The target is a putative bacterial hydrolase of the HAD superfamily.

Target sequence: MIKAVIFDMFETLVTLFEGRTYFGEHIAADVGADPTLFRREWHATEEARSTGKYTIEEGLEIVLKKMGLYSEENVRLAASKRKGSLDDTFSNIPDDTIALLEELKKRNIKIGLITNTFSDERDYIRRSLLFPYFDVALISYEQGIVKPDPEMFTRMTDALGLRADECLYVGDGGSRELYAAREAGMHPLQCTWFHDRGYEPHIPCPILDEFDHADHQSEVINFILS

Starting nanobody, numbered sequentially rather than by an antibody scheme: EVQLLESGGGLVQPGGSLRLSCAASGRTDSIDSMGWFRQAPGKGREFVATIDWSSGSTYYGDSVKGRFTISRDNSKNTAYLQMNSLRAEDTAVYYCAAIAWADGSNGYKYLKSYWGQGTQVTVSS

Here is the predicted structure of the unmutated complex.
Amino acid sequence: MIKAVIFDMFETLVTLFEGRTYFGEHIAADVGADPTLFRREWHATEEARSTGKYTIEEGLEIVLKKMGLYSEENVRLAASKRKGSLDDTFSNIPDDTIALLEELKKRNIKIGLITNTFSDERDYIRRSLLFPYFDVALISYEQGIVKPDPEMFTRMTDALGLRADECLYVGDGGSRELYAAREAGMHPLQCTWFHDRGYEPHIPCPILDEFDHADHQSEVINFILS
Amino acid sequence: EVQLLESGGGLVQPGGSLRLSCAASGRTDSIDSMGWFRQAPGKGREFVATIDWSSGSTYYGDSVKGRFTISRDNSKNTAYLQMNSLRAEDTAVYYCAAIAWADGSNGYKYLKSYWGQGTQVTVSS
């Protein structure tokens, strides 16, 4: 019997491709950096940014100093444009996302969040209308670990007070999350309802035939009732 | 555990004001933020306002920005929502929500949400 649904945030409950997008290639363009070299250096700080060691601004400072492009203005510009993109994402939360979370509450199903996030994304998540829906939220920036680390999933079941086989895990498949959920003993469900939103080089996780799929948020309850 | 008790709801005419209170009890030293949501009949919950407990930073939903003010009194573990220029569409049950740190069995910490029972606000002529 499913007693909880555990969600990923991005490309599951909300999409970064709603409105303005701002990724590494856009940072590079704004600060006059080679986009390939910037992407490499930016990626090198990703673990530190995801686990709470660096804020977005600290990561920007480190990378831009290494590339000889540092200024307070460049850091402020890039951080500000990232926030603009996050404003668009969290101002346009899909009605179907809200309806799903309300339906789960109505059914007395617990709701969890496991998300790999950076400092600015953590801030937007915590102040969003979605956050109070989560009975338990595990944000990598606060936890010091990231998916697919098994400890993230163990922390979720411990905090919920449930067995893993009582949990449905819903995500688009990034960070090998569906495999990690299965290895933890949860029931993985791949969501594809934002699959057509990405563009090169930000293509979605491939459809993984070994997992059940849901093409619309309304389908999630079909996997609780079974 | 954190328990929340809302008060201050009632009947008011359009253009009027009300002040809601939400008193927290229990493990109140763990509170990270407090806020308000509302639910009109037949609708889902709508975000109203939130306040970060340590910094005092405030955030508002678009439908109430400029008319509602959230504040806090840390010494009383209480959040307040001052609602001015009330309109018929503000009629709803108003729920206090708190986000607080909880401890896991292996020493990790996580954020947990708590809800009050709700207080009715009715704006009618």
């Amino acid at each position: 019997m499913i007693k909880a649904v555990i969600f990923d945030m991005f490309e599951t409950l909300v999409t970064l491709f709603e409105g303005r997008t701002y990724f590494g290639e856009h940072i590079a363009a704004d600060v006059g950096a080679d986009p390939t070299l910037f992407r490499r250096e930016w990626h090198a700080t990703e673990e530190a940014r995801s686990t709470g060691k660096y804020t977005i601004e600290e990561g920007l400072e480190i990378v831009l100093k290494k590339m000889g492009l540092y200024s307070e203005e460049n850091v402020r510009l890039a951080a500000s444009k990232r926030k603009g993109s996050l404003d668009d994402t969290f101002s346009n939360i899909p009605d179907d996302t809200i309806a799903l979370l309300e339906e789960l509450k109505k059914r007395n199903i617990k709701i969890g969040l496991i998300t790999n996030t950076f400092s600015d994304e953590r801030d937007y998540i915590r102040r969003s209308l979605l956050f109070p829906y989560f009975d338990v939220a595990l944000i990598s920036y606060e936890q010091g670990i990231v998916k697919p680390d098994p400890e993230m999933f163990t922390r979720m079941t411990d905090a919920l007070g449930l067995r893993a086989d009582e949990c449905l895990y819903v995500g688009d498949g990034g960070s090998r999350e569906l495999y990690a959920a299965r290895e933890a003993g949860m029931h993985p469900l791949q969501c594809t309802w934002f699959h057509d939103r990405g563009y090169e080089p930000h293509i979605p996780c491939p459809i993984l035939d070994e997992f059940d799929h849901a093409d619309h948020q309304s389908e999630v309850i079909n996997f609780i009732l079974s | 555990e954190v328990q929340l008790l809302e008060s201050g709801g009632g009947l008011v005419q359009p253009g009027g004001s009300l002040r809601l209170s939400c008193a927290a009890s229990g493990r109140t030293d763990s509170i990270d933020s407090m806020g308000w949501f509302r639910q009109a009949p037949g609708k889902g919950r709508e975000f109203v306002a939130t306040i970060d407990w340590s910094s005092g930073s405030t955030y508002y939903g678009d439908s109430v920005k400029g008319r509602f003010t959230i504040s806090r009194d840390n010494s009383k573990n209480t959040a307040y929502l001052q609602m001015n220029s009330l309109r018929a569409e503000d009629t709803a049950v108003y729920y206090c929500a708190a986000i607080a740190w909880a401890d896991g069995s292996n020493g990790y910490k996580y954020l947990k949400s708590y809800w009050g029972q709700g207080t009715q606000v009715t704006v009618s002529s």

All structures and changes in binding described here are computed predictions, and none has been checked by measurement.

Might the Y108D design be expected to bind more poorly than its parent, the best design so far?

Prediction: Yes, much more poorly. In the binder's CDR3, Y108 rests against target R155 and D158 and hydrogen-bonds to D158 and the backbone of R155 and A159. With aspartate, no reliable complex emerges. Losing the ring probably hurts, as may placing a negative charge near target D158. The swap is dropped.

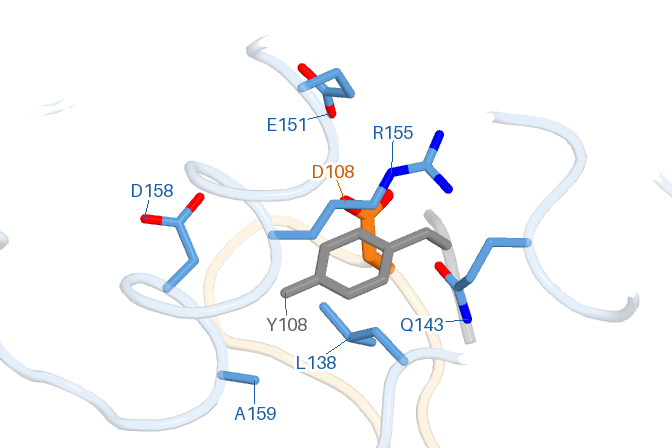
Y108D near target R155, D158 and A159, with the old side chain gray, the new one orange and target residues blue. Each close-up shows one of several predicted models, with close polar atoms joined by dashes; the description keeps to bonds found in a majority of the models.

Is the L111R design expected to keep, gain or lose binding?

Prediction: It is likely to gain. CDR3 residue L111 packs against target R126 and F131 and forms a backbone-to-backbone hydrogen bond with A137. Arginine preserves all this and also reaches target E142, packing against it and forming a salt bridge. That pairing seems to outweigh the nearby positive charges of target R122 and R126, and the loss of binder Y59's hydrogen bond to R127. This design becomes the parent.

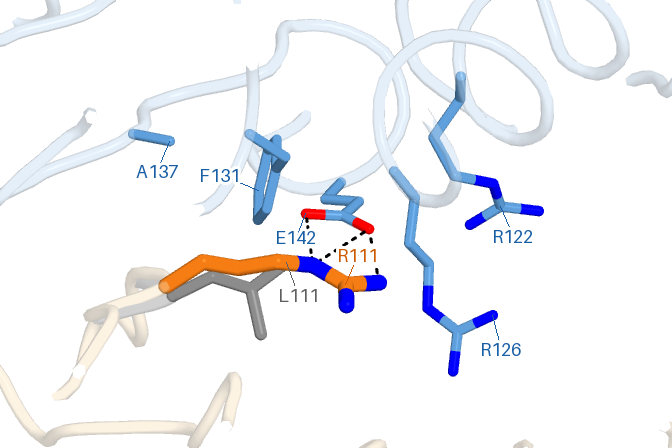
L111R among target R122, R126, F131, A137 and E142.

Is K112Y bad news for binding?

Prediction: Yes, binding suffers badly. K112, in CDR3, only grazes target D135, yet the tyrosine design has no dependable docking position. So faint a contact does not explain the size of the loss. The parent keeps K112.

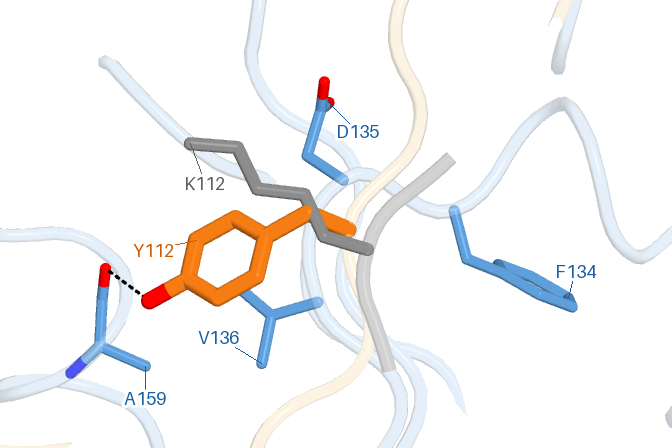
K112Y beside target F134, D135 and V136.

Is the Y108F design a stronger binder than the parent?

Prediction: No, about equivalent. Removing the hydroxyl costs the hydrogen bonds to target D158 and the R155 backbone, but the ring still lies against both residues. This suggests that ring packing matters more here than those bonds. With no clear gain, Y108 stays.

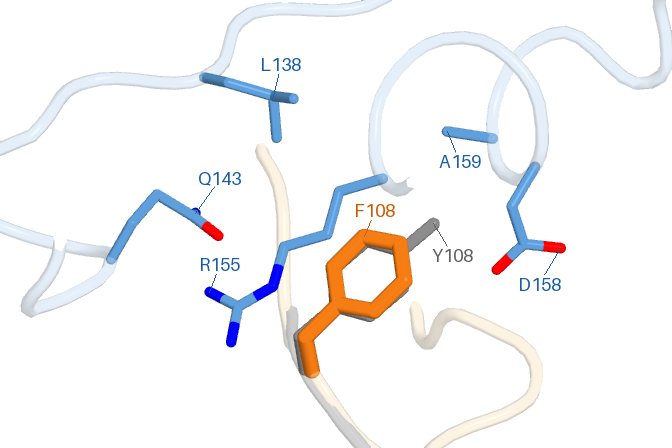
Y108F near target R155, D158 and A159.

True or false: S105G would boost affinity for the target.

Prediction: False; affinity goes down. S105, in CDR3, hydrogen-bonds to target D158 through both its side chain and its backbone. Glycine holds no lasting contact. It lacks a side chain to donate a bond, and its flexibility may loosen the backbone bond too. The swap is set aside.

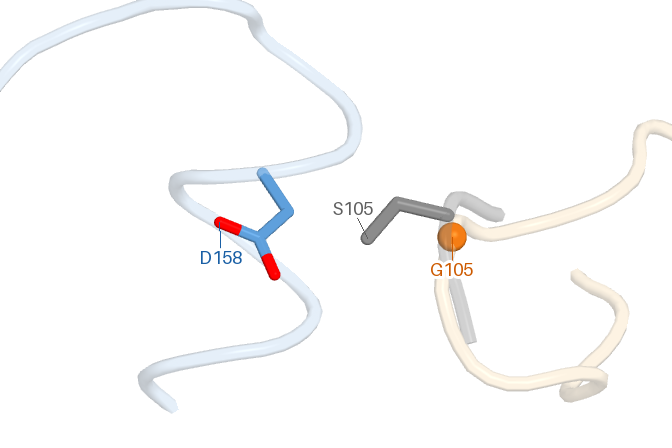
S105G beside target D158.

Might S105Q be expected to weaken binding?

Prediction: No; binding should be similar. Glutamine keeps both hydrogen bonds to target D158 and adds packing against it, while binder Y59 regains its bond to R127. A donor of either length apparently suits this acidic residue, but the extra contacts bring no clear advantage. S105 remains.

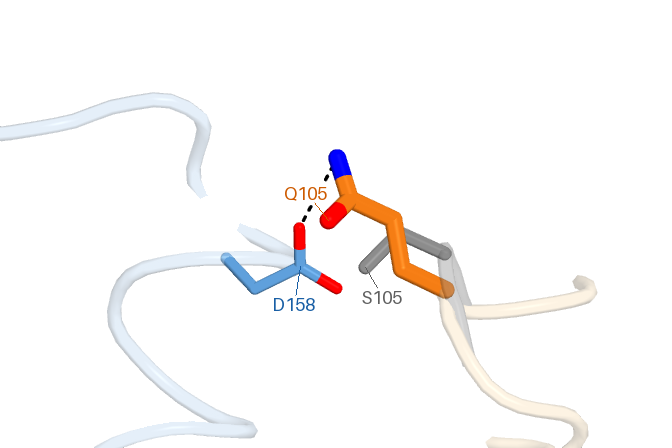
S105Q beside target D158.

Would the W101H design keep, gain or lose binding?

Prediction: It is likely to lose a great deal. CDR3 residue W101 packs against target E142, and with histidine the binder finds no convincing placement. The smaller, more polar ring may cover this patch too poorly, or fail to support the loop's shape. The parent retains W101.

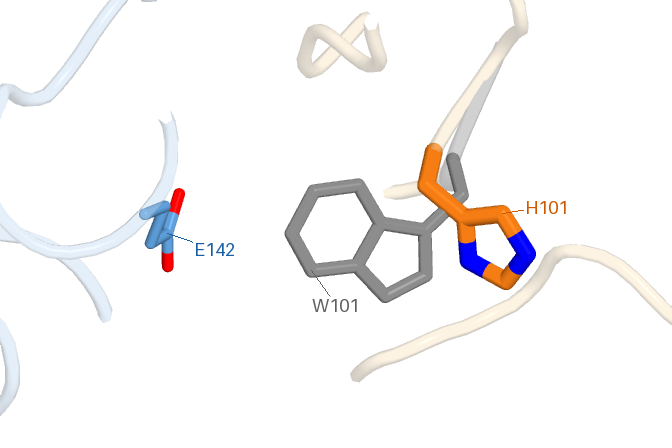
W101H next to target E142.

Does Y108V spell trouble for binding?

Prediction: Yes, serious trouble. The parent's tyrosine packs against and hydrogen-bonds to target R155 and D158, whereas valine yields no trustworthy complex. Since phenylalanine is tolerated and aspartate is not, the likely requirement is a broad ring, which a short hydrophobic side chain cannot replace. Valine is discarded.

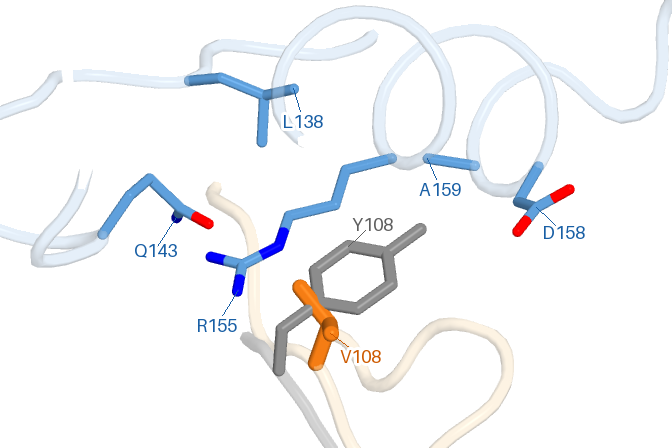
Y108V near target R155, D158 and A159.

Does the S113E design bind more strongly than the parent?

Prediction: No, far more weakly. S113, in CDR3, sits against target P132 and hydrogen-bonds to the backbone of F134. The glutamate design cannot be placed with confidence. A longer, charged side chain may crowd this spot, and a carboxylate cannot donate a hydrogen bond as serine can. S113 is kept.

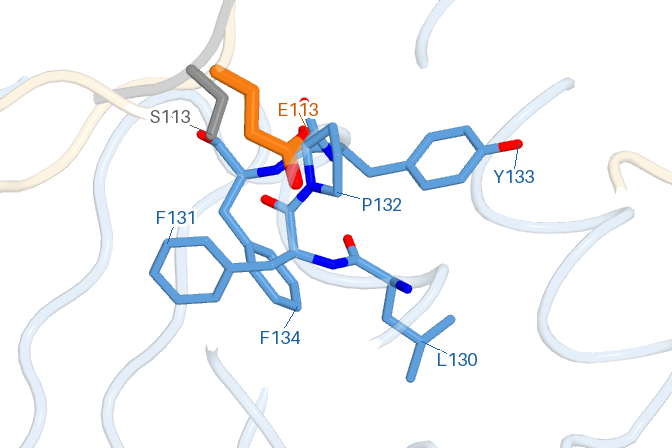
S113E laid onto the parent's pose, near target F131, P132, Y133 and F134.

True or false: Y59R would raise affinity.

Prediction: True, affinity goes up. In the parent, CDR2 residue Y59 makes only glancing contact with target R127. Arginine forms a hydrogen bond to that residue's backbone. Its long, flexible side chain plausibly reaches the carbonyl oxygen, making a useful contact even though both residues are positive. The new parent carries L111R/Y59R.

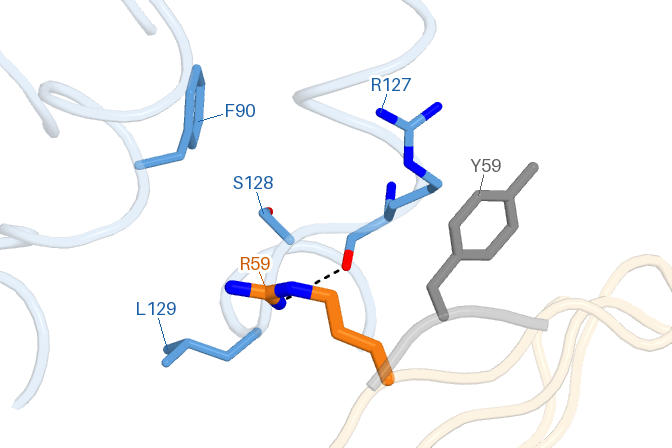
Y59R near target R127, S128 and L129.

Should we expect poorer binding from A97F?

Prediction: No; it should bind better. A97, at the base of CDR3, scarcely reaches target P132, while phenylalanine packs against it. Aromatic rings pair well with proline, and this one probably fills space that alanine leaves empty. The swap is carried forward, giving the parent L111R/Y59R/A97F.

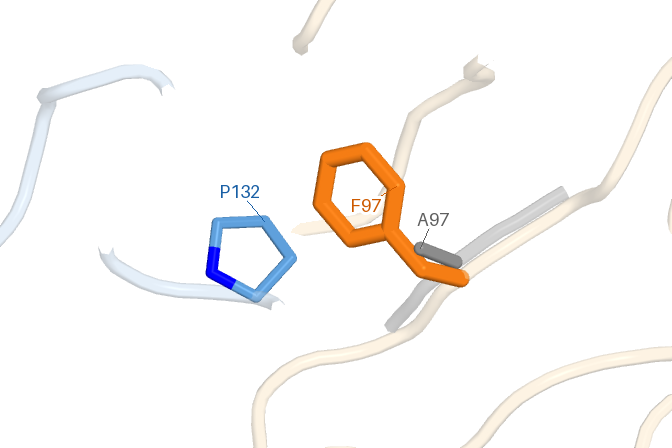
A97F beside target P132.

Is binding likely to hold, rise or fall with Y110L?

Prediction: It is likely to fall sharply. CDR3 residue Y110 lies against target V136 and A159, and leucine leaves the complex without a well-defined arrangement. Although leucine is hydrophobic like those partners, it may lack the reach and flat face needed to span them. Y110 stays in place.

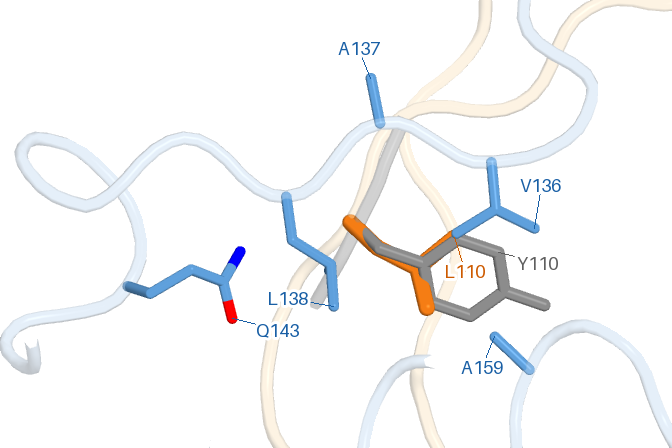
Y110L near target V136, L138 and A159.

Is R111F bad news for binding?

Prediction: Yes, very bad news. Phenylalanine keeps the packing against target R126, F131 and E142 and the backbone bond to A137, and it removes the like-charge pairing with R122 and R126. However, the salt bridge to E142 disappears. Elsewhere, binder D52 loses its salt bridge to R126, and binder Y108 stops packing against D158. Together with L111R, this suggests that pairing with E142 is worth more than hydrophobic bulk. R111 is retained.

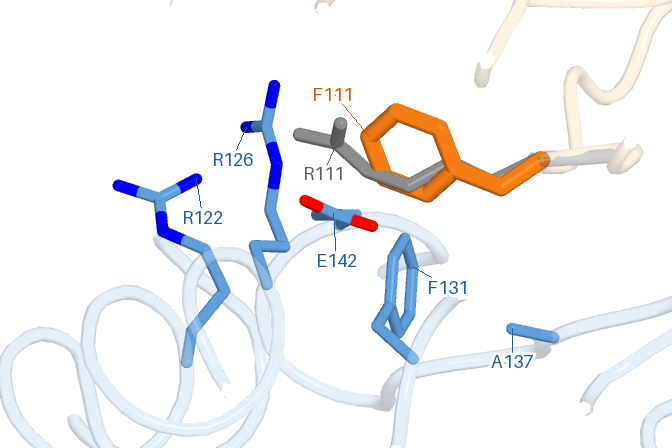
R111F among target R122, R126, F131, A137 and E142.

Does Y108F make a stronger binder now that the parent also carries Y59R/A97F?

Prediction: No, the two are about equivalent. The ring still packs against target R155 and D158, while the hydrogen bonds to D158 and the R155 and A159 backbone go. Binder R59 also loses its packing against R127. Again the hydroxyl appears dispensable, and the parent is unchanged.

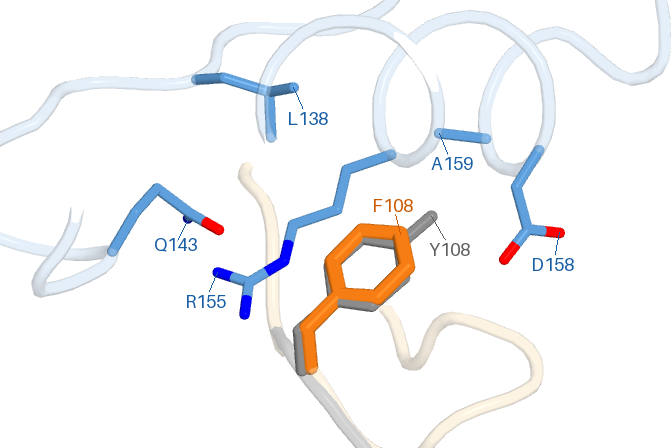
Y108F near target L138, R155, D158 and A159.

The best design overall is L111R/Y59R/A97F, predicted to bind far better than the starting nanobody and modelled with a confident interface.

Final sequence: EVQLLESGGGLVQPGGSLRLSCAASGRTDSIDSMGWFRQAPGKGREFVATIDWSSGSTRYGDSVKGRFTISRDNSKNTAYLQMNSLRAEDTAVYYCFAIAWADGSNGYKYRKSYWGQGTQVTVSS

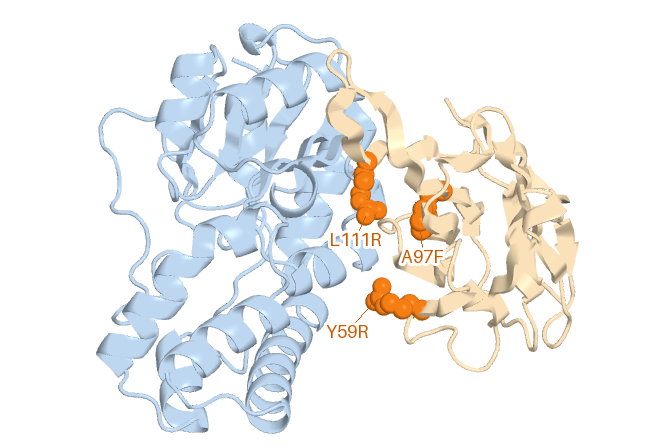
The whole final complex, with the target pale blue, the binder pale orange and the side chains that differ from the start as orange spheres.

For this target, the predictions favor an interface carried mainly by CDR3. They favor arginine at binder position 111 to pair with target E142, with tryptophan at 101 against the same residue. Position 108 calls for an aromatic ring, tyrosine or phenylalanine, against target R155 and D158, and position 105 for a hydrogen-bond donor, serine or glutamine, facing D158. Tyrosine suits position 110, over target V136 and A159. Around target P132, phenylalanine is favored at 97 and a small serine at 113, while in CDR2 arginine at 59 reaches the target's R127 backbone.

The final model also has salt bridges from binder D32 and D52 to target R126, and packing from binder F37, F47, I99 and W115 on the target's L129 to Y133 stretch, though no swap tests these positions.

The predictions argue against replacing the rings at binder 101, 108 and 110 with smaller side chains, placing acids at 108 or 113, using glycine at 105, or trading R111 for phenylalanine. They also disfavor tyrosine at 112, a reminder that a residue with little direct contact is not necessarily free to change.